The starting design is a helical minibinder of 93 residues that lies against the histone chaperone Asf1.

Target sequence: MAKVQLCNVVVLDNPSPFQNPFQFELTFECIEELKEDLEWKMIYVGSAESEEHDQILDTIYVGPIPEGKHMFVFQTYPPDVSKIPVADALGVTVVLLTCAYRGQEFVRVGYFINNEYTEPELKENPPAQPQFDKVVRSILASEPRVSRFKINWDDTETNRQPEGSVMSANNEVGFSEDSQSAMEVM

Starting binder sequence: LSPEEEAEVEELAMEAMDILDVAEDLFEKFAKISAKPSKPQLVHLMKRLIMVLLGITPAQLWLVLVRVRELWREWRAEGGKTREDRRRWRRER

Here is the predicted structure of the unmutated complex.
Amino acid sequence: MAKVQLCNVVVLDNPSPFQNPFQFELTFECIEELKEDLEWKMIYVGSAESEEHDQILDTIYVGPIPEGKHMFVFQTYPPDVSKIPVADALGVTVVLLTCAYRGQEFVRVGYFINNEYTEPELKENPPAQPQFDKVVRSILASEPRVSRFKINWDDTETNRQPEGSVMSANNEVGFSEDSQSAMEVM
Amino acid sequence: LSPEEEAEVEELAMEAMDILDVAEDLFEKFAKISAKPSKPQLVHLMKRLIMVLLGITPAQLWLVLVRVRELWREWRAEGGKTREDRRRWRRER
Repeated sequence: MAKVQLCNVVVLDNPSPFQNPFQFELTFECIEELKEDLEWKMIYVGSAESEEHDQILDTIYVGPIPEGKHMFVFQTYPPDVSKIPVADALGVTVVLLTCAYRGQEFVRVGYFINNEYTEPELKENPPAQPQFDKVVRSILASEPRVSRFKINWDDTETNRQPEGSVMSANNEVGFSEDSQSAMEVM
Repeated sequence: LSPEEEAEVEELAMEAMDILDVAEDLFEKFAKISAKPSKPQLVHLMKRLIMVLLGITPAQLWLVLVRVRELWREWRAEGGKTREDRRRWRRER
């Protein structure tokens, strides 16, 4: 049984200028006192095409955690714009909020983000180099994507095993196009 | 796969279908404003979005996507036509 349960996430300051901090109000319940810290992490996906452009915006350690409900605002730095590929600067991407205990991620909350200019001239004639001070970030806050993973909550040092899905795996196989829409077959 | 593993793949596949539906809606809106990605770029992007949002490996992704294709075919066979029909179909399952 999980000793920590994420109860609620409220996305603050949304929509906002692209370069504003992310501000997430987190409520979680600690069912049994923990001896070590919780690791909260915010990750911006700089390019959905490759993990090499993921940016850890901030990592905070909270603990020791007494039994009960806890609430705080996780405010992070904005993404480093110099590390975002020009081709992926605008449009749809994702931000992730994760929590881990003893190096084991037990919850992941993802949100779709849309980044776009609001000025019509910039929309019609986007500059070769993005003007991030003119980009508005919109987080789809009404549709959080929550994944939970079983972990070892034991405070003694034991074998680390992810408790999530256990499946025999093929190596990656390409998808071919099918029927009416490639997106529907992915 | 064991029955437990099959249930896990089913749950992940349902969620992946929803991720794809939402992403497609967003890309339709986005296509009015900026350059449309090529079909191979879109396929790669969608695979990555599923992995990142669900926190799964490429091996798990393969199993999930096989099941998504089966579910999509089931939905079509039952007369499904639109993404909204598909969302309703998932809720009822």

Binder helix 1 lays I19, V22, A23 and L26 across the target's strands around F112, while binder D18 forms a salt bridge with target R145. Helix 3 runs from an acidic target loop, around A48 and E49, to the same strands. Helices 4 and 5, with parts of helices 1 and 3, meet the target's C-terminal tail. The structures and binding effects here are all computed rather than measured, and may be mistaken. Each step makes one mutation in the parent, the best design so far.

We begin with F30N, and in a word the prediction is: better. In the loop after binder helix 1, F30 rests against target L90 and G91. Asparagine gives that up and hydrogen bonds to target N114. A small amide with a polar partner plausibly suits this edge of the site better than a bulky ring. F30N is carried forward.

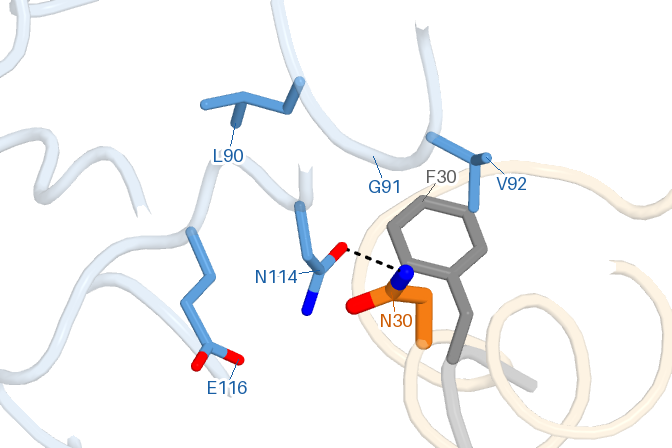
F30N near target L90, G91 and N114, with the old side chain in gray, the new one in orange and target residues in blue. The close-ups each come from a single predicted structure, whose polar contacts are dashed; only those that persist from model to model count as bonds in the text.

In the presence of E24I, predicted binding appears unaffected. This helix 1 position trades target M183 for M186, and the binder shifts, so that its K39 gains a salt bridge to target E184 while its M46 and K47 leave target M186. The gains and losses along the tail seem to cancel, and the parent stays.

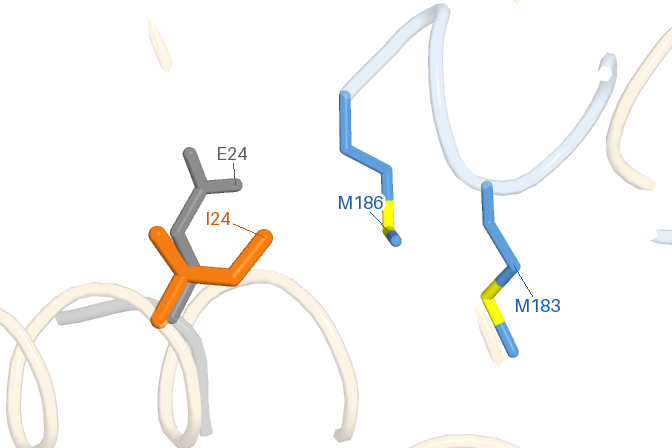
E24I beside target M183 and M186.

Within the binder, the I33F mutation is not expected to alter affinity much. I33, in helix 2, lies against target L90 and E116, whereas phenylalanine only grazes target P126 in a shifted pose. Tail contacts also rearrange. The larger ring apparently finds no better seat, so we keep I33.

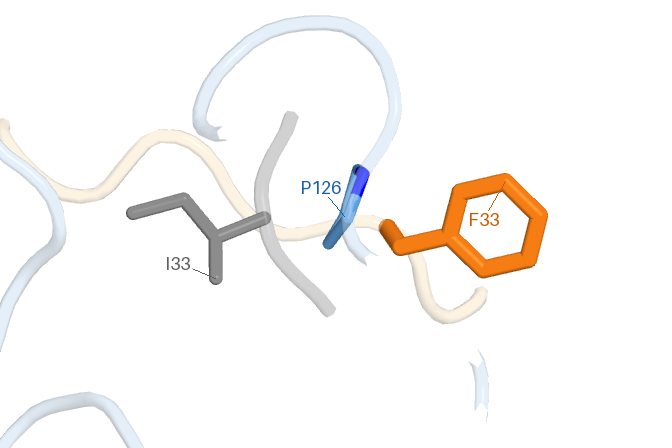
I33F near target P126, with the old binder laid onto the new pose.

Carrying E5S, the binder is predicted to attach about as firmly as before. E5, early in helix 1, just brushes target S165, and serine has no lasting partner. There is probably little to lose at so peripheral a position. The parent is unchanged.

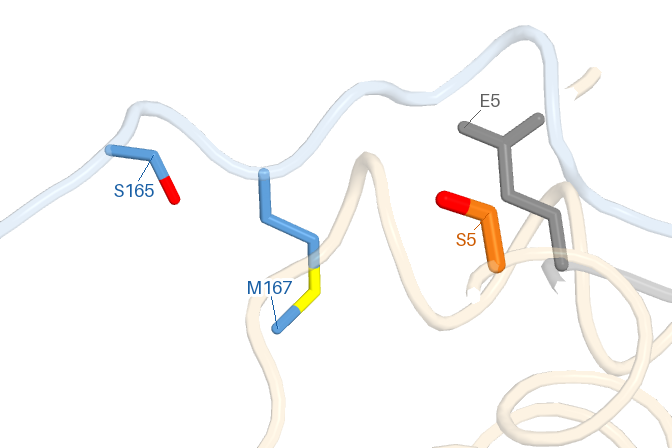
E5S with target S165 and M167.

The one-word forecast for L63M is neutral. Leucine and methionine at this helix 4 position both lean on target M167, so one nonpolar side chain seems to stand in for the other. Small changes elsewhere, including a hydrogen bond from binder R48 to the backbone of target S47, bring no net benefit. L63 stays.

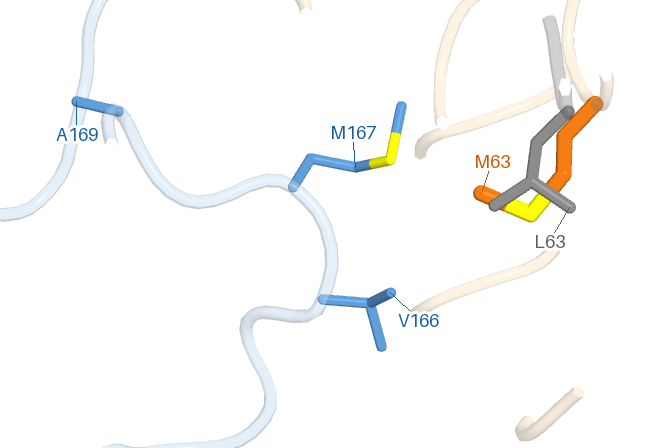
L63M beside target V166, M167 and A169.

With L53A present, modelled binding appears greatly diminished. L53, in helix 3, nestles among target V94, G110, F112 and R145 on the face of the strands. Alanine only skims target L96, R108, R145 and S147. Its lone methyl group likely leaves unfilled the largely nonpolar space that leucine covers, and a new salt bridge from binder E15 to target R145 does not compensate. We keep L53.

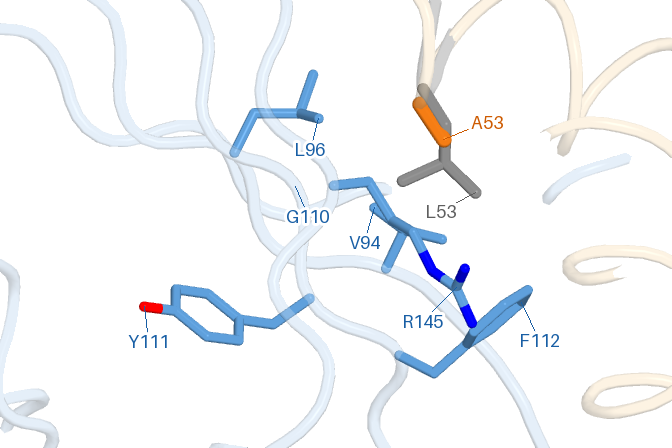
L53A among target V94, G110, F112 and R145.

The K29R mutation leaves the binder's computed affinity about where it is. K29, at the end of helix 1, forms a salt bridge with target E116. Arginine keeps the charge but loses that pairing, making only glancing contact with target N114 as the pose shifts. The bridge may be worth little, or a new contact between binder I33 and target K123 may offset it. The parent stands.

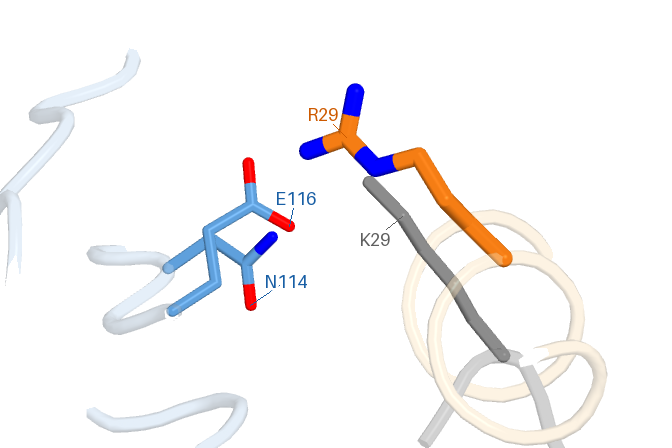
K29R near target N114 and E116.

With W72I, the binder is expected to hold on with much the same firmness. In the parent, this helix 4 tryptophan lies along target M183, E184 and V185. Isoleucine settles against target V185 and M186 in a shifted pose. Losing so large a ring at no clear cost suggests that the tail adapts to what it is offered. W72 remains.

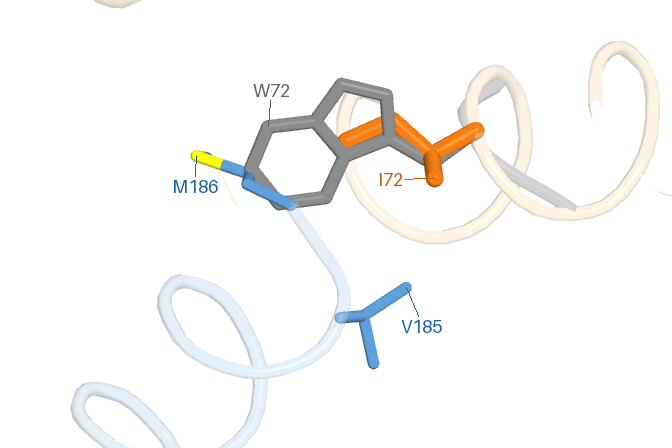
W72I beside target V185 and M186, with the old binder laid onto the new pose.

If I had to sum up the prediction for L20Y in a word, it would be neutral. From helix 1, leucine touches target M186, and the larger tyrosine reaches M183 as well. The binder shifts, however, and its M46 and K47 lose target M186. Tail contacts again seem merely redistributed, and the mutation is set aside.

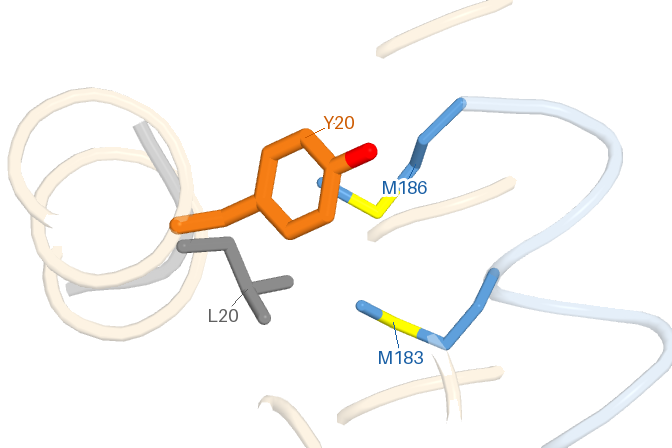
L20Y with target M183 and M186.

In the presence of L45I, predicted binding appears enhanced. L45, in helix 3, meets target A48, and isoleucine meets both A48 and E49. The pose shifts, and binder R48 trades its contact with target A48 for one with S50 and a hydrogen bond to the S47 backbone. Isoleucine branches closer to the backbone than leucine, which may seat the helix more snugly against this loop. The parent becomes F30N+L45I.

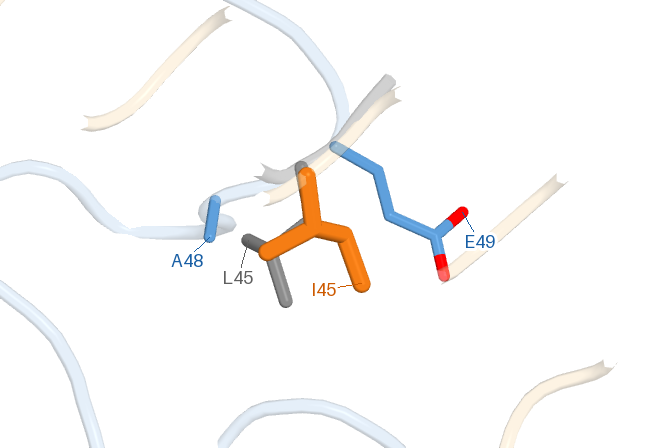
L45I beside target A48 and E49.

Within the binder, R48K decreases the predicted affinity. R48, in helix 3, forms a salt bridge with target D54, hydrogen bonds to the backbone of target S47 and lies against S50 and E51. Lysine keeps all of these and adds contact with target A48 and a bond to the S50 backbone, so the local contacts do not explain the loss. Arginine's broad, flat charged group may simply fit this acidic patch better. We keep R48.

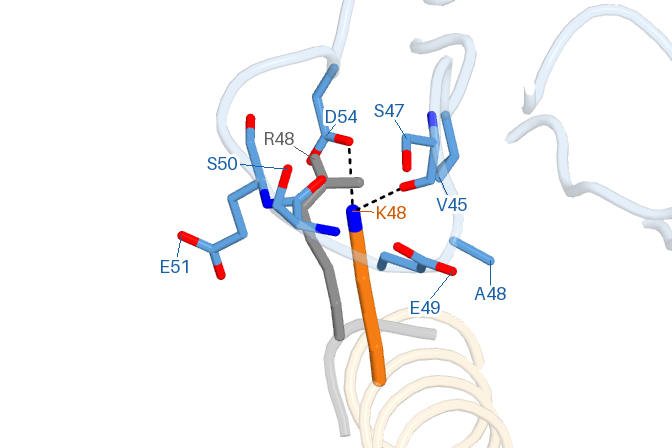
R48K among target S47, A48, S50, E51 and D54.

Carrying V52F, the binder is expected to attach less firmly. V52, in helix 3, touches target L96 and hydrogen bonds through its backbone to target R108. Phenylalanine keeps both and also reaches target I43, V45 and V94. More contact need not mean a better fit, and the ring may crowd a nonpolar hollow that takes valine comfortably. V52 stays.

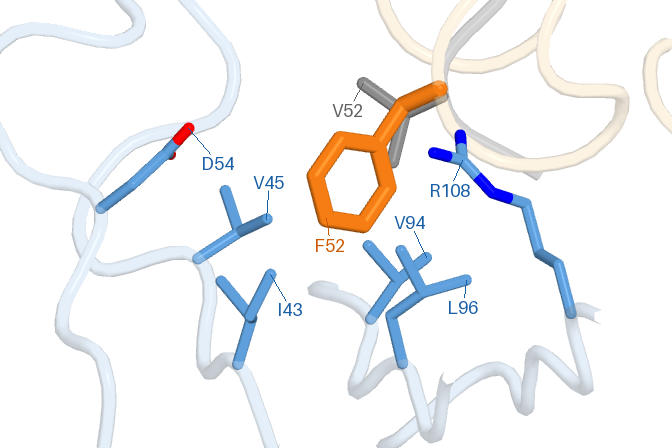
V52F among target I43, V45, V94, L96 and R108.

In a word, H44K is computed to be neutral. H44, in helix 3, rests on target E49 and hydrogen bonds to its backbone. Lysine remains against E49 but loses the bond, and the pose shifts. Although the loop is acidic, the added positive charge forms no salt bridge from here, which may be why it brings nothing. The parent is retained.

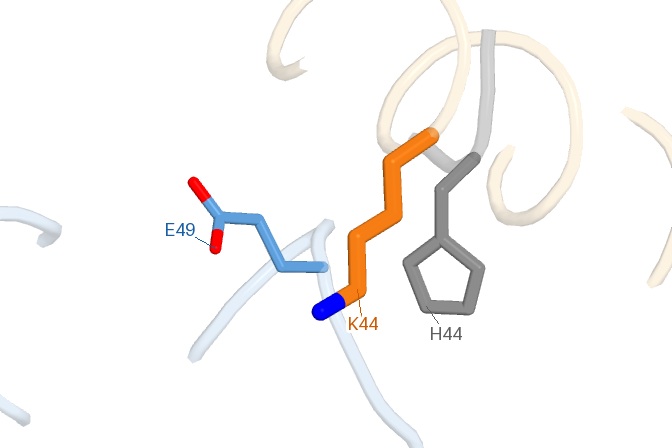
H44K beside target E49.

With G55Y present, predicted binding appears sharply diminished. G55 sits in the loop after helix 3, in faint contact with target R108 and F149. The variant cannot be placed reliably on the target, so we have no new contacts to read. Tyrosine may be too large for the space, or the turn may need a backbone shape that glycine adopts most easily. We keep G55.

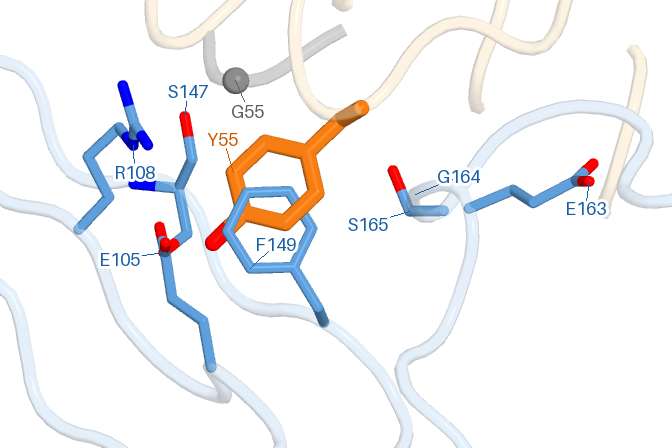
G55Y near target R108, S147 and F149, with the variant laid onto the parent's pose.

The P37K mutation increases the binder's modelled affinity. P37, in the loop before helix 3, has no consistent partner on the target. Lysine reaches out to form salt bridges with target E49 and D88, and nearby binder K32 gains a hydrogen bond to the backbone of target E124. Charge pairing is the likely reason, though removing proline may also let the loop relax. The parent becomes F30N+P37K+L45I.

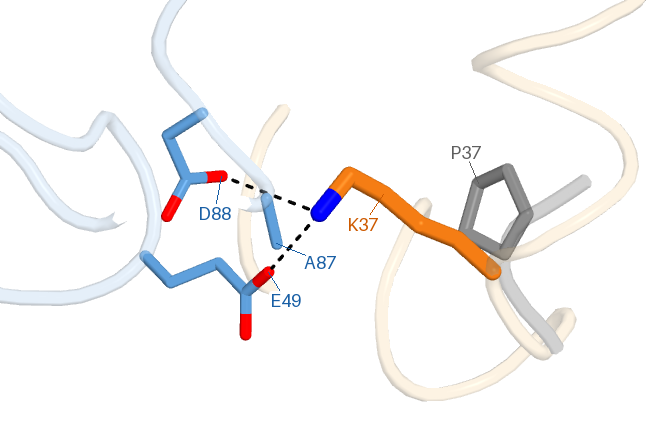
P37K with target E49, A87 and D88.

Carrying H44E, the binder is predicted to attach about as firmly as the parent. Glutamate loses histidine's contact and backbone hydrogen bond with target E49, and only brushes target A48. Since neither lysine nor glutamate changes the outcome much, position 44 probably contributes little, despite its hydrogen bond. H44 stays.

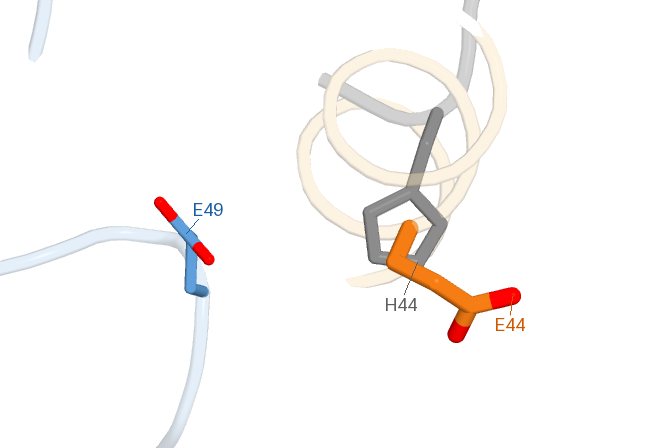
H44E beside target E49.

The best design overall is F30N+P37K+L45I. It is predicted to bind far better than the start, and its interface is modelled with confidence.

Final binder sequence: LSPEEEAEVEELAMEAMDILDVAEDLFEKNAKISAKKSKPQLVHIMKRLIMVLLGITPAQLWLVLVRVRELWREWRAEGGKTREDRRRWRRER

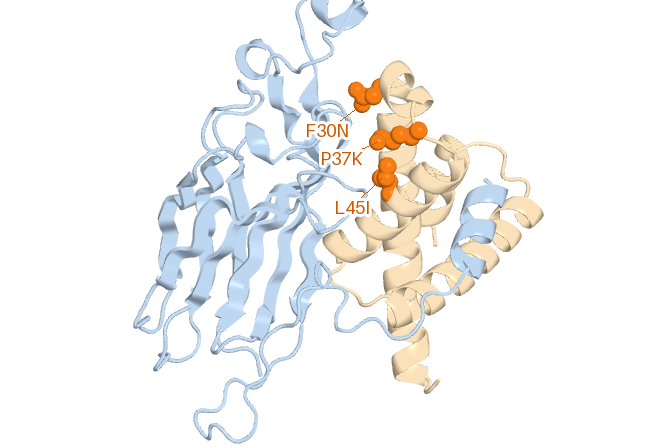
The whole final complex, with the target in pale blue, the binder in pale orange and the side chains of F30N+P37K+L45I as orange spheres.

What, then, does this target want? The predictions favor a well-fitted nonpolar core on its strands. Binder position 53 needs leucine's bulk against target V94, G110, F112 and R145, while position 52 does better with valine than with phenylalanine, and position 55 far better with glycine than with tyrosine. Binder I19, V22, A23 and L26 also cover target F112, and binder D18 pairs with target R145, though no step tests these positions.

Around that core, the predictions favor isoleucine at binder position 45 against target A48 and E49, arginine at 48 facing target D54, lysine at 37 reaching target E49 and D88, and asparagine at 30 bonding to target N114. The mutations tried at binder positions 29, 33 and 44, and those facing the target's tail, make little predicted difference. The moves the predictions warn against are shrinking binder L53, placing aromatic rings at 52 or 55, and assuming that lysine can replace R48 because the charge is the same.